Side-chain changes in a minibinder against UPF0457 protein BALH_2270

The site on UPF0457 protein BALH_2270 from Bacillus thuringiensis poses a problem of mixed chemistry. Its strands and loops set aromatic and aliphatic side chains among threonines, an arginine and polar backbone groups, so a binder must cover nonpolar surface while satisfying the hydrogen bonding groups it buries. The binder here is a helical miniprotein of 93 residues. All structures and binding outcomes below are computed predictions, and none comes from an experiment.

Target sequence: MLGIHVKKTKEELIISWQLAKITIPLRDVIEVTEDATYAGVEDTSAIRIGTAYGTTDRILIKTVKQNYVLFTTNKVSILNAINA

Starting binder sequence: MTAGERSVDNLIKAMKKAKVSQEEIVKTLAQVYVQPYRAGVSKKQLRQFKRAAKKYLGKDAKRFDAIVEEWKKNPEKMYKYHPSEKLRPYFDQ

Co-folded model of the target and the binder:
Amino acid sequence: MLGIHVKKTKEELIISWQLAKITIPLRDVIEVTEDATYAGVEDTSAIRIGTAYGTTDRILIKTVKQNYVLFTTNKVSILNAINA
Amino acid sequence: MTAGERSVDNLIKAMKKAKVSQEEIVKTLAQVYVQPYRAGVSKKQLRQFKRAAKKYLGKDAKRFDAIVEEWKKNPEKMYKYHPSEKLRPYFDQ
Repeated sequence: MLGIHVKKTKEELIISWQLAKITIPLRDVIEVTEDATYAGVEDTSAIRIGTAYGTTDRILIKTVKQNYVLFTTNKVSILNAINA
Repeated sequence: MTAGERSVDNLIKAMKKAKVSQEEIVKTLAQVYVQPYRAGVSKKQLRQFKRAAKKYLGKDAKRFDAIVEEWKKNPEKMYKYHPSEKLRPYFDQ
């Protein structure tokens, strides 16, 4: 499977893509937003995960230490995992 | 099989099914290598991936290395690269 997988545990958000495995304590998560028009505002310091197609959806995860942008074609599944 | 080798195997299988060009194979492997590098994940797994990718690429391994170094220095160029839309069905279920 080539896509992004997100798992939420009791204390952590775990994001996997290919070799990348990022573990974020839930208490560090500030905001999770989706924005199909995000192209007008870019956080150049954010770590980008996934493969950006021209029409790929984006999920922004803001944390106290690091922001992440997930490029996905399965936004609903990922947000469901995060919000479960 | 190591995690790095498995990642290359899965990518190659998908790209062959999608019938993408050799240049697209080189660039897609480079992108998958550089993005985890920027996330600061396992150096051992990155080395395993790189070795397996270059073994598959053969003569194109030097072009892979050049692209990797360019994209490490200029990540914006990597983010502008869009893998073939033929691969989209294999990226998400």

Introduced into the binder, P83M improves predicted affinity and becomes the current lead. The starting design cannot be placed reliably on the target, whereas Met83, in a binder loop, rests on target Thr51 and Tyr53 and forms a main-chain hydrogen bond with Ala52. In this background, the flexible nonpolar side chain may help seat the loop.

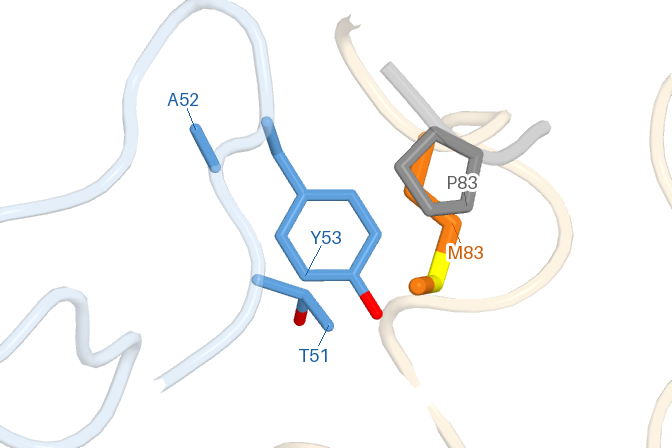
P83M beside target Thr51, Ala52 and Tyr53, with the old side chain gray, the new one orange and target residues blue. Each close-up shows one of several predicted models, with close polar atoms joined by dashes; the text goes by what most predictions agree on, which may be fewer bonds.

Given G4L/Y81V, the mutant is expected to fall short of the current lead. Binder Gly4 in helix 1 and Tyr81 in the loop only graze target Leu19 and Ala52, respectively, yet the mutant has no dependable binding mode. Such light contacts do not explain the loss.

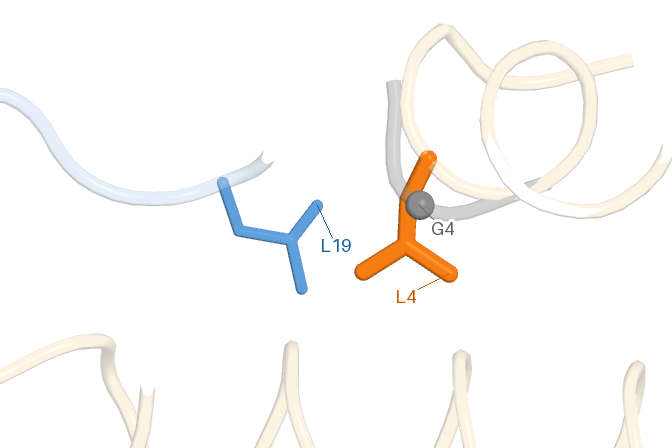
G4L near target Leu19.

Under M83H/F91L, predicted affinity goes down. The changes put a more polar ring in place of binder Met83 and shrink Phe91 of helix 6, which lies against target Leu2 and Tyr53. No reliable complex results, and this pair alone cannot show which change is responsible.

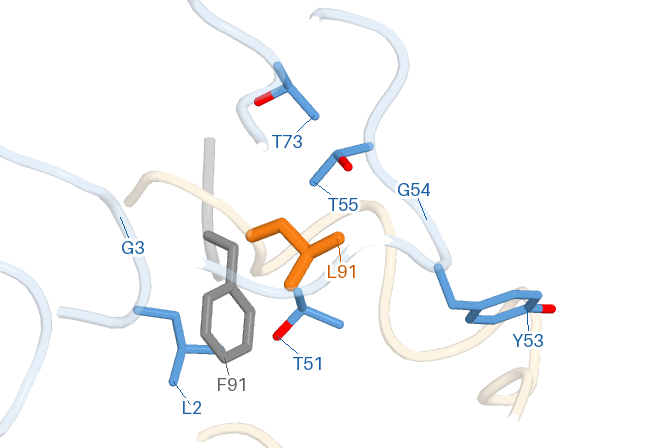
F91L among target Leu2, Thr51, Tyr53 and Thr73.

After Y81V/M83V, the binder shows a predicted loss in affinity, and its placement becomes uncertain. Short, branched valine may not reproduce the fit of binder Met83 on target Thr51 and Tyr53, although removing binder Tyr81 could also contribute.

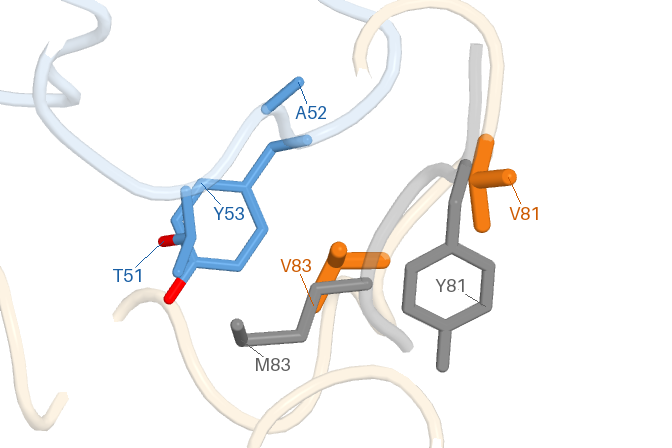
Y81V/M83V with target Thr51, Ala52 and Tyr53.

If E76R/S84F is made, binding is predicted to be severely compromised. Binder Glu76 in helix 5 forms a salt bridge with target Arg48, while loop residue Ser84 only brushes target Tyr53. The mutant has no well-defined position, possibly because the new arginine faces a like charge, though the added phenylalanine may matter too.

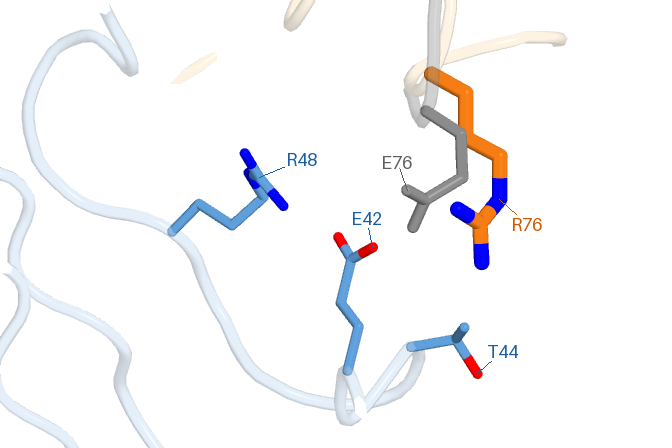
E76R with target Glu42, Thr44 and Arg48.

Following L11Y/D92L, the binder is predicted to bind about as strongly as before, and the changes are not kept. Tyr11 in binder helix 1 retains the contact with target Leu2, reaches Gln18 and hydrogen bonds to Trp17 and Thr51. Binder Leu92 loses the bond that aspartate makes to target Thr73, so gains and losses may cancel.

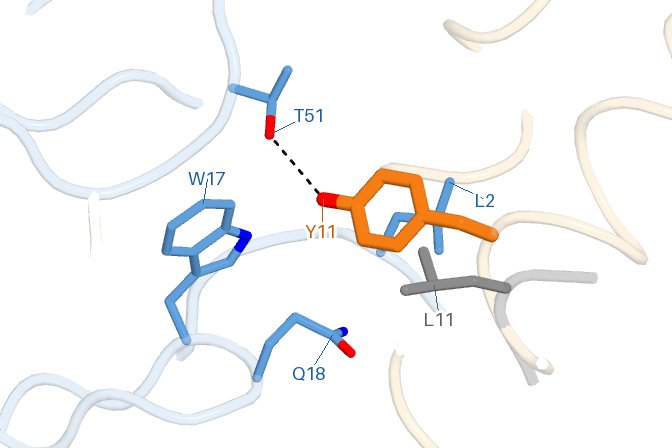
L11Y with target Leu2, Trp17, Gln18 and Thr51.

Introduced together, N10M/Q35N lowers predicted affinity and leaves the complex poorly defined. Binder Asn10 scarcely meets target Leu2, but Gln35 in helix 2 lies against target Trp17 and Ile49 and bonds to the Gly50 backbone. Position 35 thus appears to have more to lose.

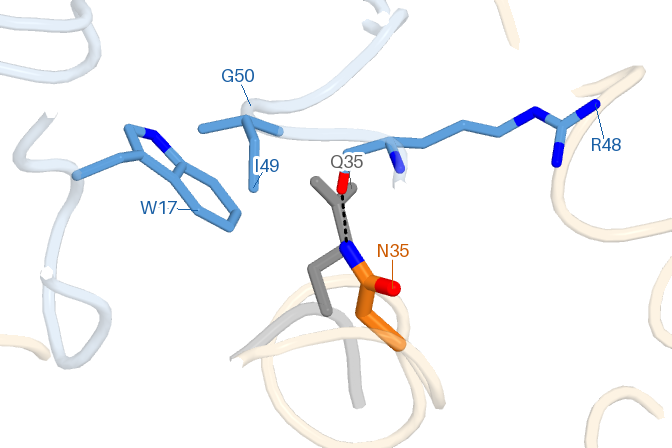
Q35N with target Trp17, Arg48, Ile49 and Gly50.

Given F91L alone, the mutant is expected to roughly equal the current lead, which stays. Binder Leu91 still covers target Leu2 but gives up Tyr53 and Thr73, while binder Arg38 gains target Ile47. This tolerance suggests that M83H is the more damaging part of M83H/F91L.

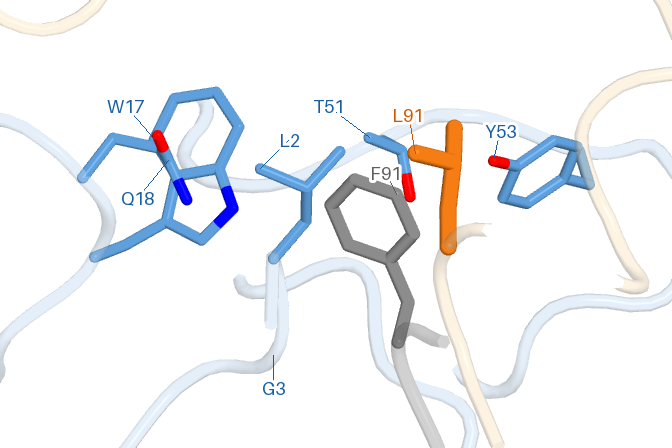
F91L with target Leu2, Trp17, Thr51 and Tyr53.

Under A3E/F91L, predicted affinity holds steady, and neither change is carried forward. Binder position 3 only skims target Leu19 as either residue. Here binder Leu91 preserves the contacts of phenylalanine with target Leu2, Tyr53 and Thr73, again suggesting that an aromatic ring is dispensable.

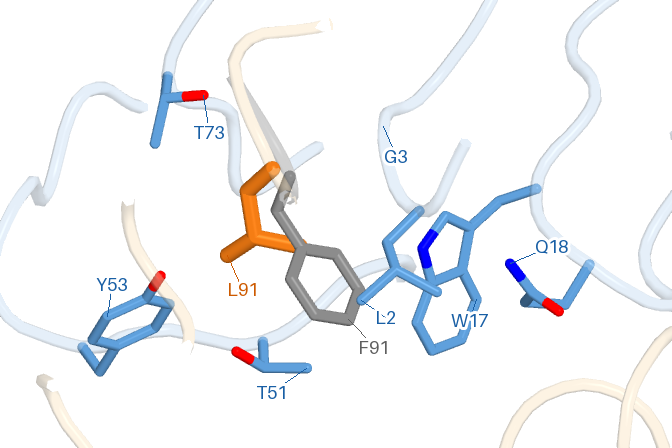
F91L with target Leu2, Tyr53 and Thr73.

After Q35N alone, the binder shows a computed loss in affinity and no longer docks reliably. Asparagine keeps the amide but is one methylene shorter, so binder Gln35 probably needs its length to reach the target Gly50 backbone while lying against Trp17.

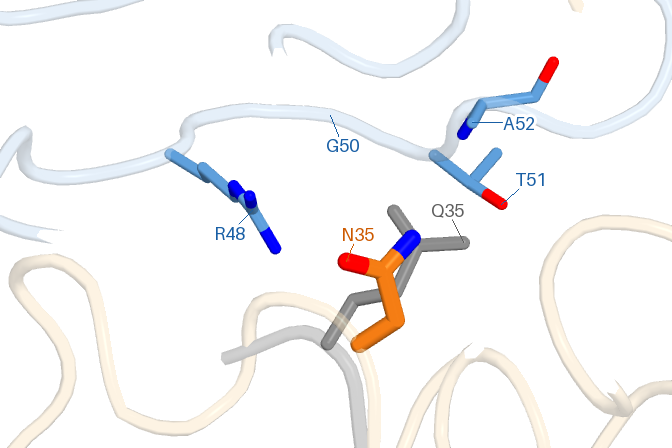
Q35N near target Arg48, Gly50, Thr51 and Ala52, with the old binder superposed on the new pose.

If L46W/Q93E is made, binding is expected to suffer. Binder Leu46 in helix 3 makes marginal contact with target Leu19, as does the terminal Gln93 with target Met1 and Asn74. The mutant lacks a trustworthy placement, for reasons these peripheral contacts do not reveal.

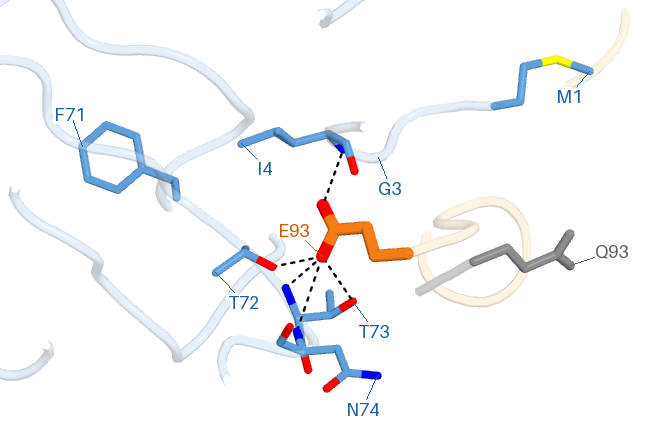
Q93E with target Met1, Gly3, Thr73 and Asn74.

Following P36L/E85D, the binder is predicted to bind far more strongly and becomes the current lead. Leu36 in binder helix 2 keeps proline's contacts with target Leu19 and Ala20 and adds Trp17. Asp85 in helix 6 keeps the hydrogen bond to the target Gly54 backbone but no longer leans on Tyr53. Binder Gln35 and Tyr79 also gain bonds to the target backbone at Arg48 and Thr44, respectively. Leucine may fill the nonpolar patch better and regularize the helix, but neither change is tested alone.

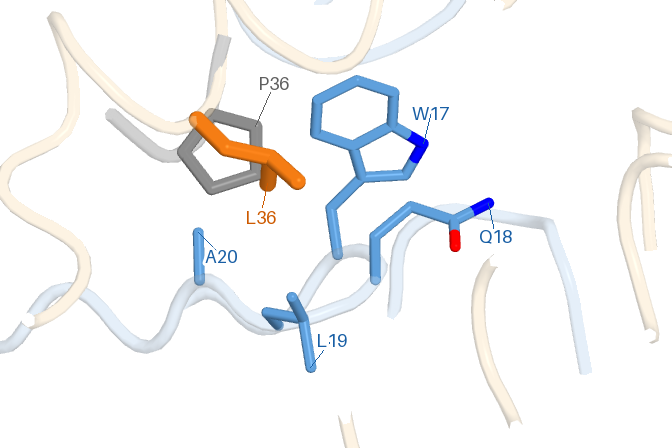
P36L with target Trp17, Gln18, Leu19 and Ala20.

Introduced into this binder, V32I/D92N slightly improves predicted affinity and is carried forward. Ile32 in helix 2 meets target Trp17 as valine does, and binder Leu11 gains contact with target Leu2. Binder Asn92 loses the hydrogen bond to target Thr73, so added nonpolar burial may narrowly outweigh a polar loss.

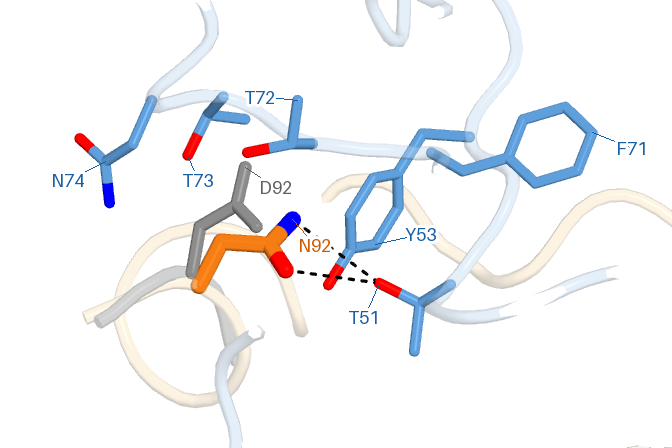
D92N with target Tyr53, Thr73 and Asn74.

Given N10F/N92Y, the mutant is expected to bind less well than the current lead. Binder Phe10 settles on target Met1 and Leu2, and binder Tyr92 on target Thr73 and Asn74, where the asparagines hardly make contact. Binder Tyr79 loses its bond to target Thr44, but the contacts offer no clear explanation.

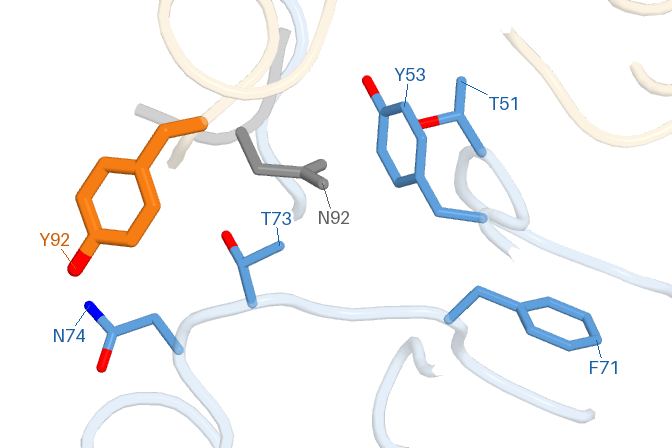
N92Y with target Tyr53, Phe71, Thr73 and Asn74.

Under H82L/D85E, predicted affinity drops sharply. Binder loop position 82 moves from target Tyr53 to Ala52, and binder Glu85 finds no stable partner. The whole binder shifts, separating its Met83 from target Thr51 and its Tyr79 from target Thr44, which suggests that this stretch helps set its orientation.

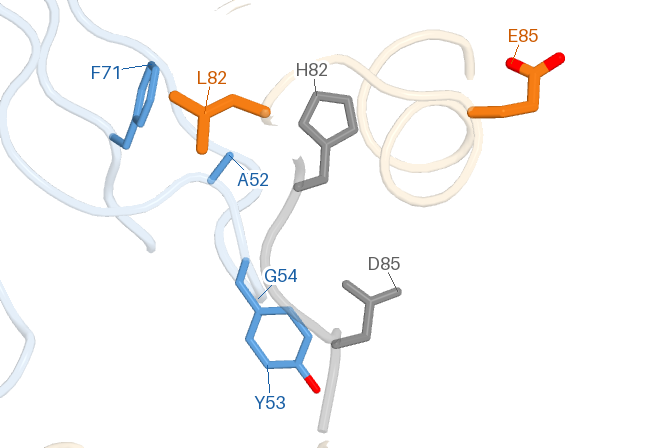
H82L/D85E with target Ala52, Tyr53, Gly54 and Phe71.

After M83P/N92D, the binder shows a predicted gain in affinity and becomes the current lead. Both changes restore starting residues. Binder Pro83 still rests on target Thr51 and Tyr53, and although its bond to the Ala52 backbone is gone, binder His82 now supplies one. Binder Asp92 regains its hydrogen bond to target Thr73. Methionine may be unnecessary once other changes anchor the binder, or the aspartate may outweigh its removal.

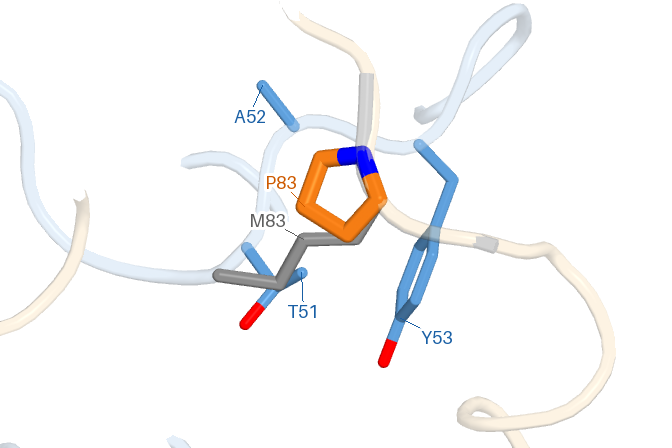
M83P with target Thr51, Ala52 and Tyr53.

If D85L/F91M is made, modelled binding is greatly compromised. Binder Leu85 engages target Tyr53, while binder position 91 leaves target Leu2, Gly3 and Thr51 for Gly54 and Thr73. Binder Tyr79 and His82 lose their bonds to the target backbone, so the new contacts seem to come at the expense of a better arrangement.

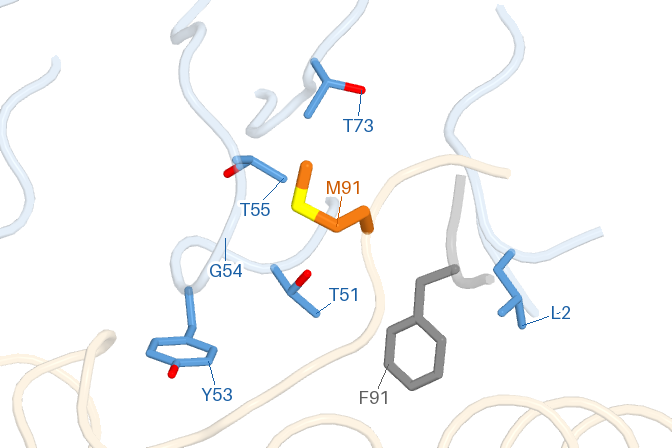
F91M with target Leu2, Thr51, Gly54 and Thr73.

Following Q45I/F91Q, the binder is predicted to bind much more weakly. Ile45 in helix 3 maintains the contact with target Leu19. Binder Gln91 hydrogen bonds to target Thr51 but no longer covers Leu2, and binder Leu11 and Ile32 lose target Leu2 and Trp17, respectively. A polar amide in this nonpolar cluster is a plausible cause, though it is not isolated.

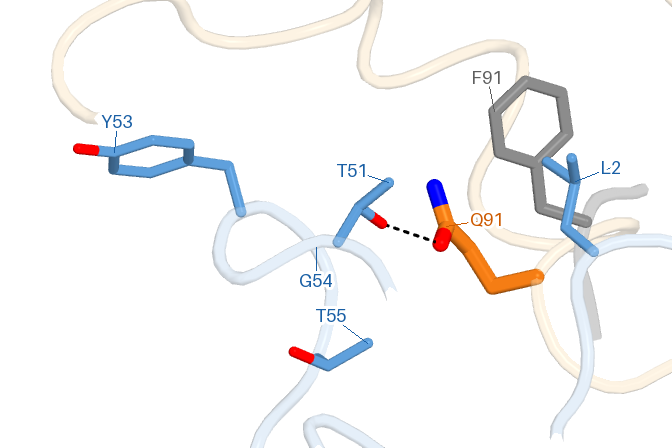
F91Q with target Leu2, Thr51 and Tyr53.

Introduced into the binder, H82Q/D92S roughly conserves predicted affinity, and the current lead stands. Binder Gln82 stays against target Tyr53 and Gly54, and binder Ser92 against target Thr73, but their hydrogen bonds to Ala52 and Thr73 disappear. New bonds from binder Asp85 to target Gly54 and Thr55 may compensate.

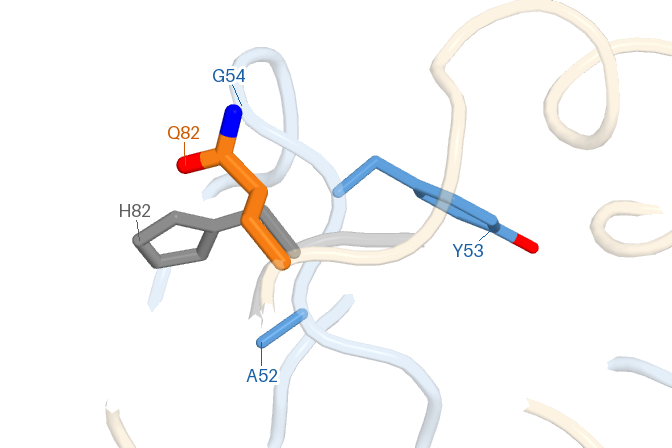
H82Q with target Ala52, Tyr53 and Gly54.

The best design overall is the one reached with M83P/N92D, which differs from the start only by V32I/P36L/E85D. It is predicted to bind far better than the starting binder, with a confidently modelled interface.

Final binder sequence: MTAGERSVDNLIKAMKKAKVSQEEIVKTLAQIYVQLYRAGVSKKQLRQFKRAAKKYLGKDAKRFDAIVEEWKKNPEKMYKYHPSDKLRPYFDQ

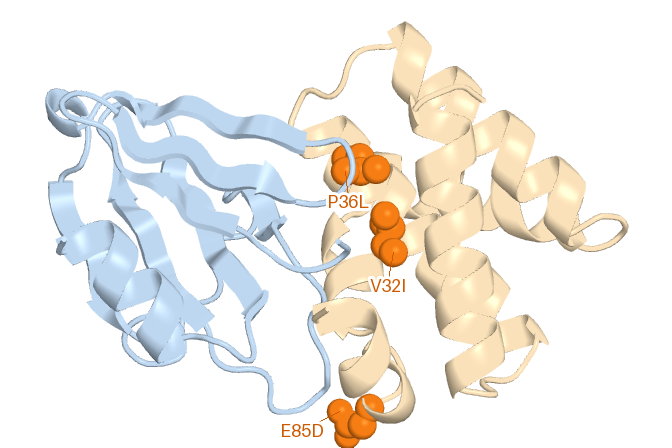
The final complex, with the target pale blue, the binder pale orange and side chains that differ from the start as orange spheres.

The predictions favor a binder that covers two nonpolar areas of this target. Around target Trp17 and Leu19, they favor aliphatic side chains at binder positions 32 and 36, beside a Gln35 long enough to bond to the target backbone at Arg48 and Gly50. Target Leu2 is covered by binder Leu11 and a hydrophobic residue at 91, either phenylalanine or, in an earlier background, leucine.

Along target Thr51 to Thr55, the favored binder has histidine or glutamine at 82, proline or methionine at 83 depending on background, aspartate at 85 and arginine at 88. Binder Tyr79 and Asp92 add hydrogen bonds to target Thr44 and Thr73. The clearest change to avoid is shortening Gln35. Paired changes also argue, less directly, against charge reversal at binder position 76, leucine at 82 or 85, histidine or valine at 83, methionine or glutamine at 91, and added aromatic bulk at 10, 46, 84 or 92.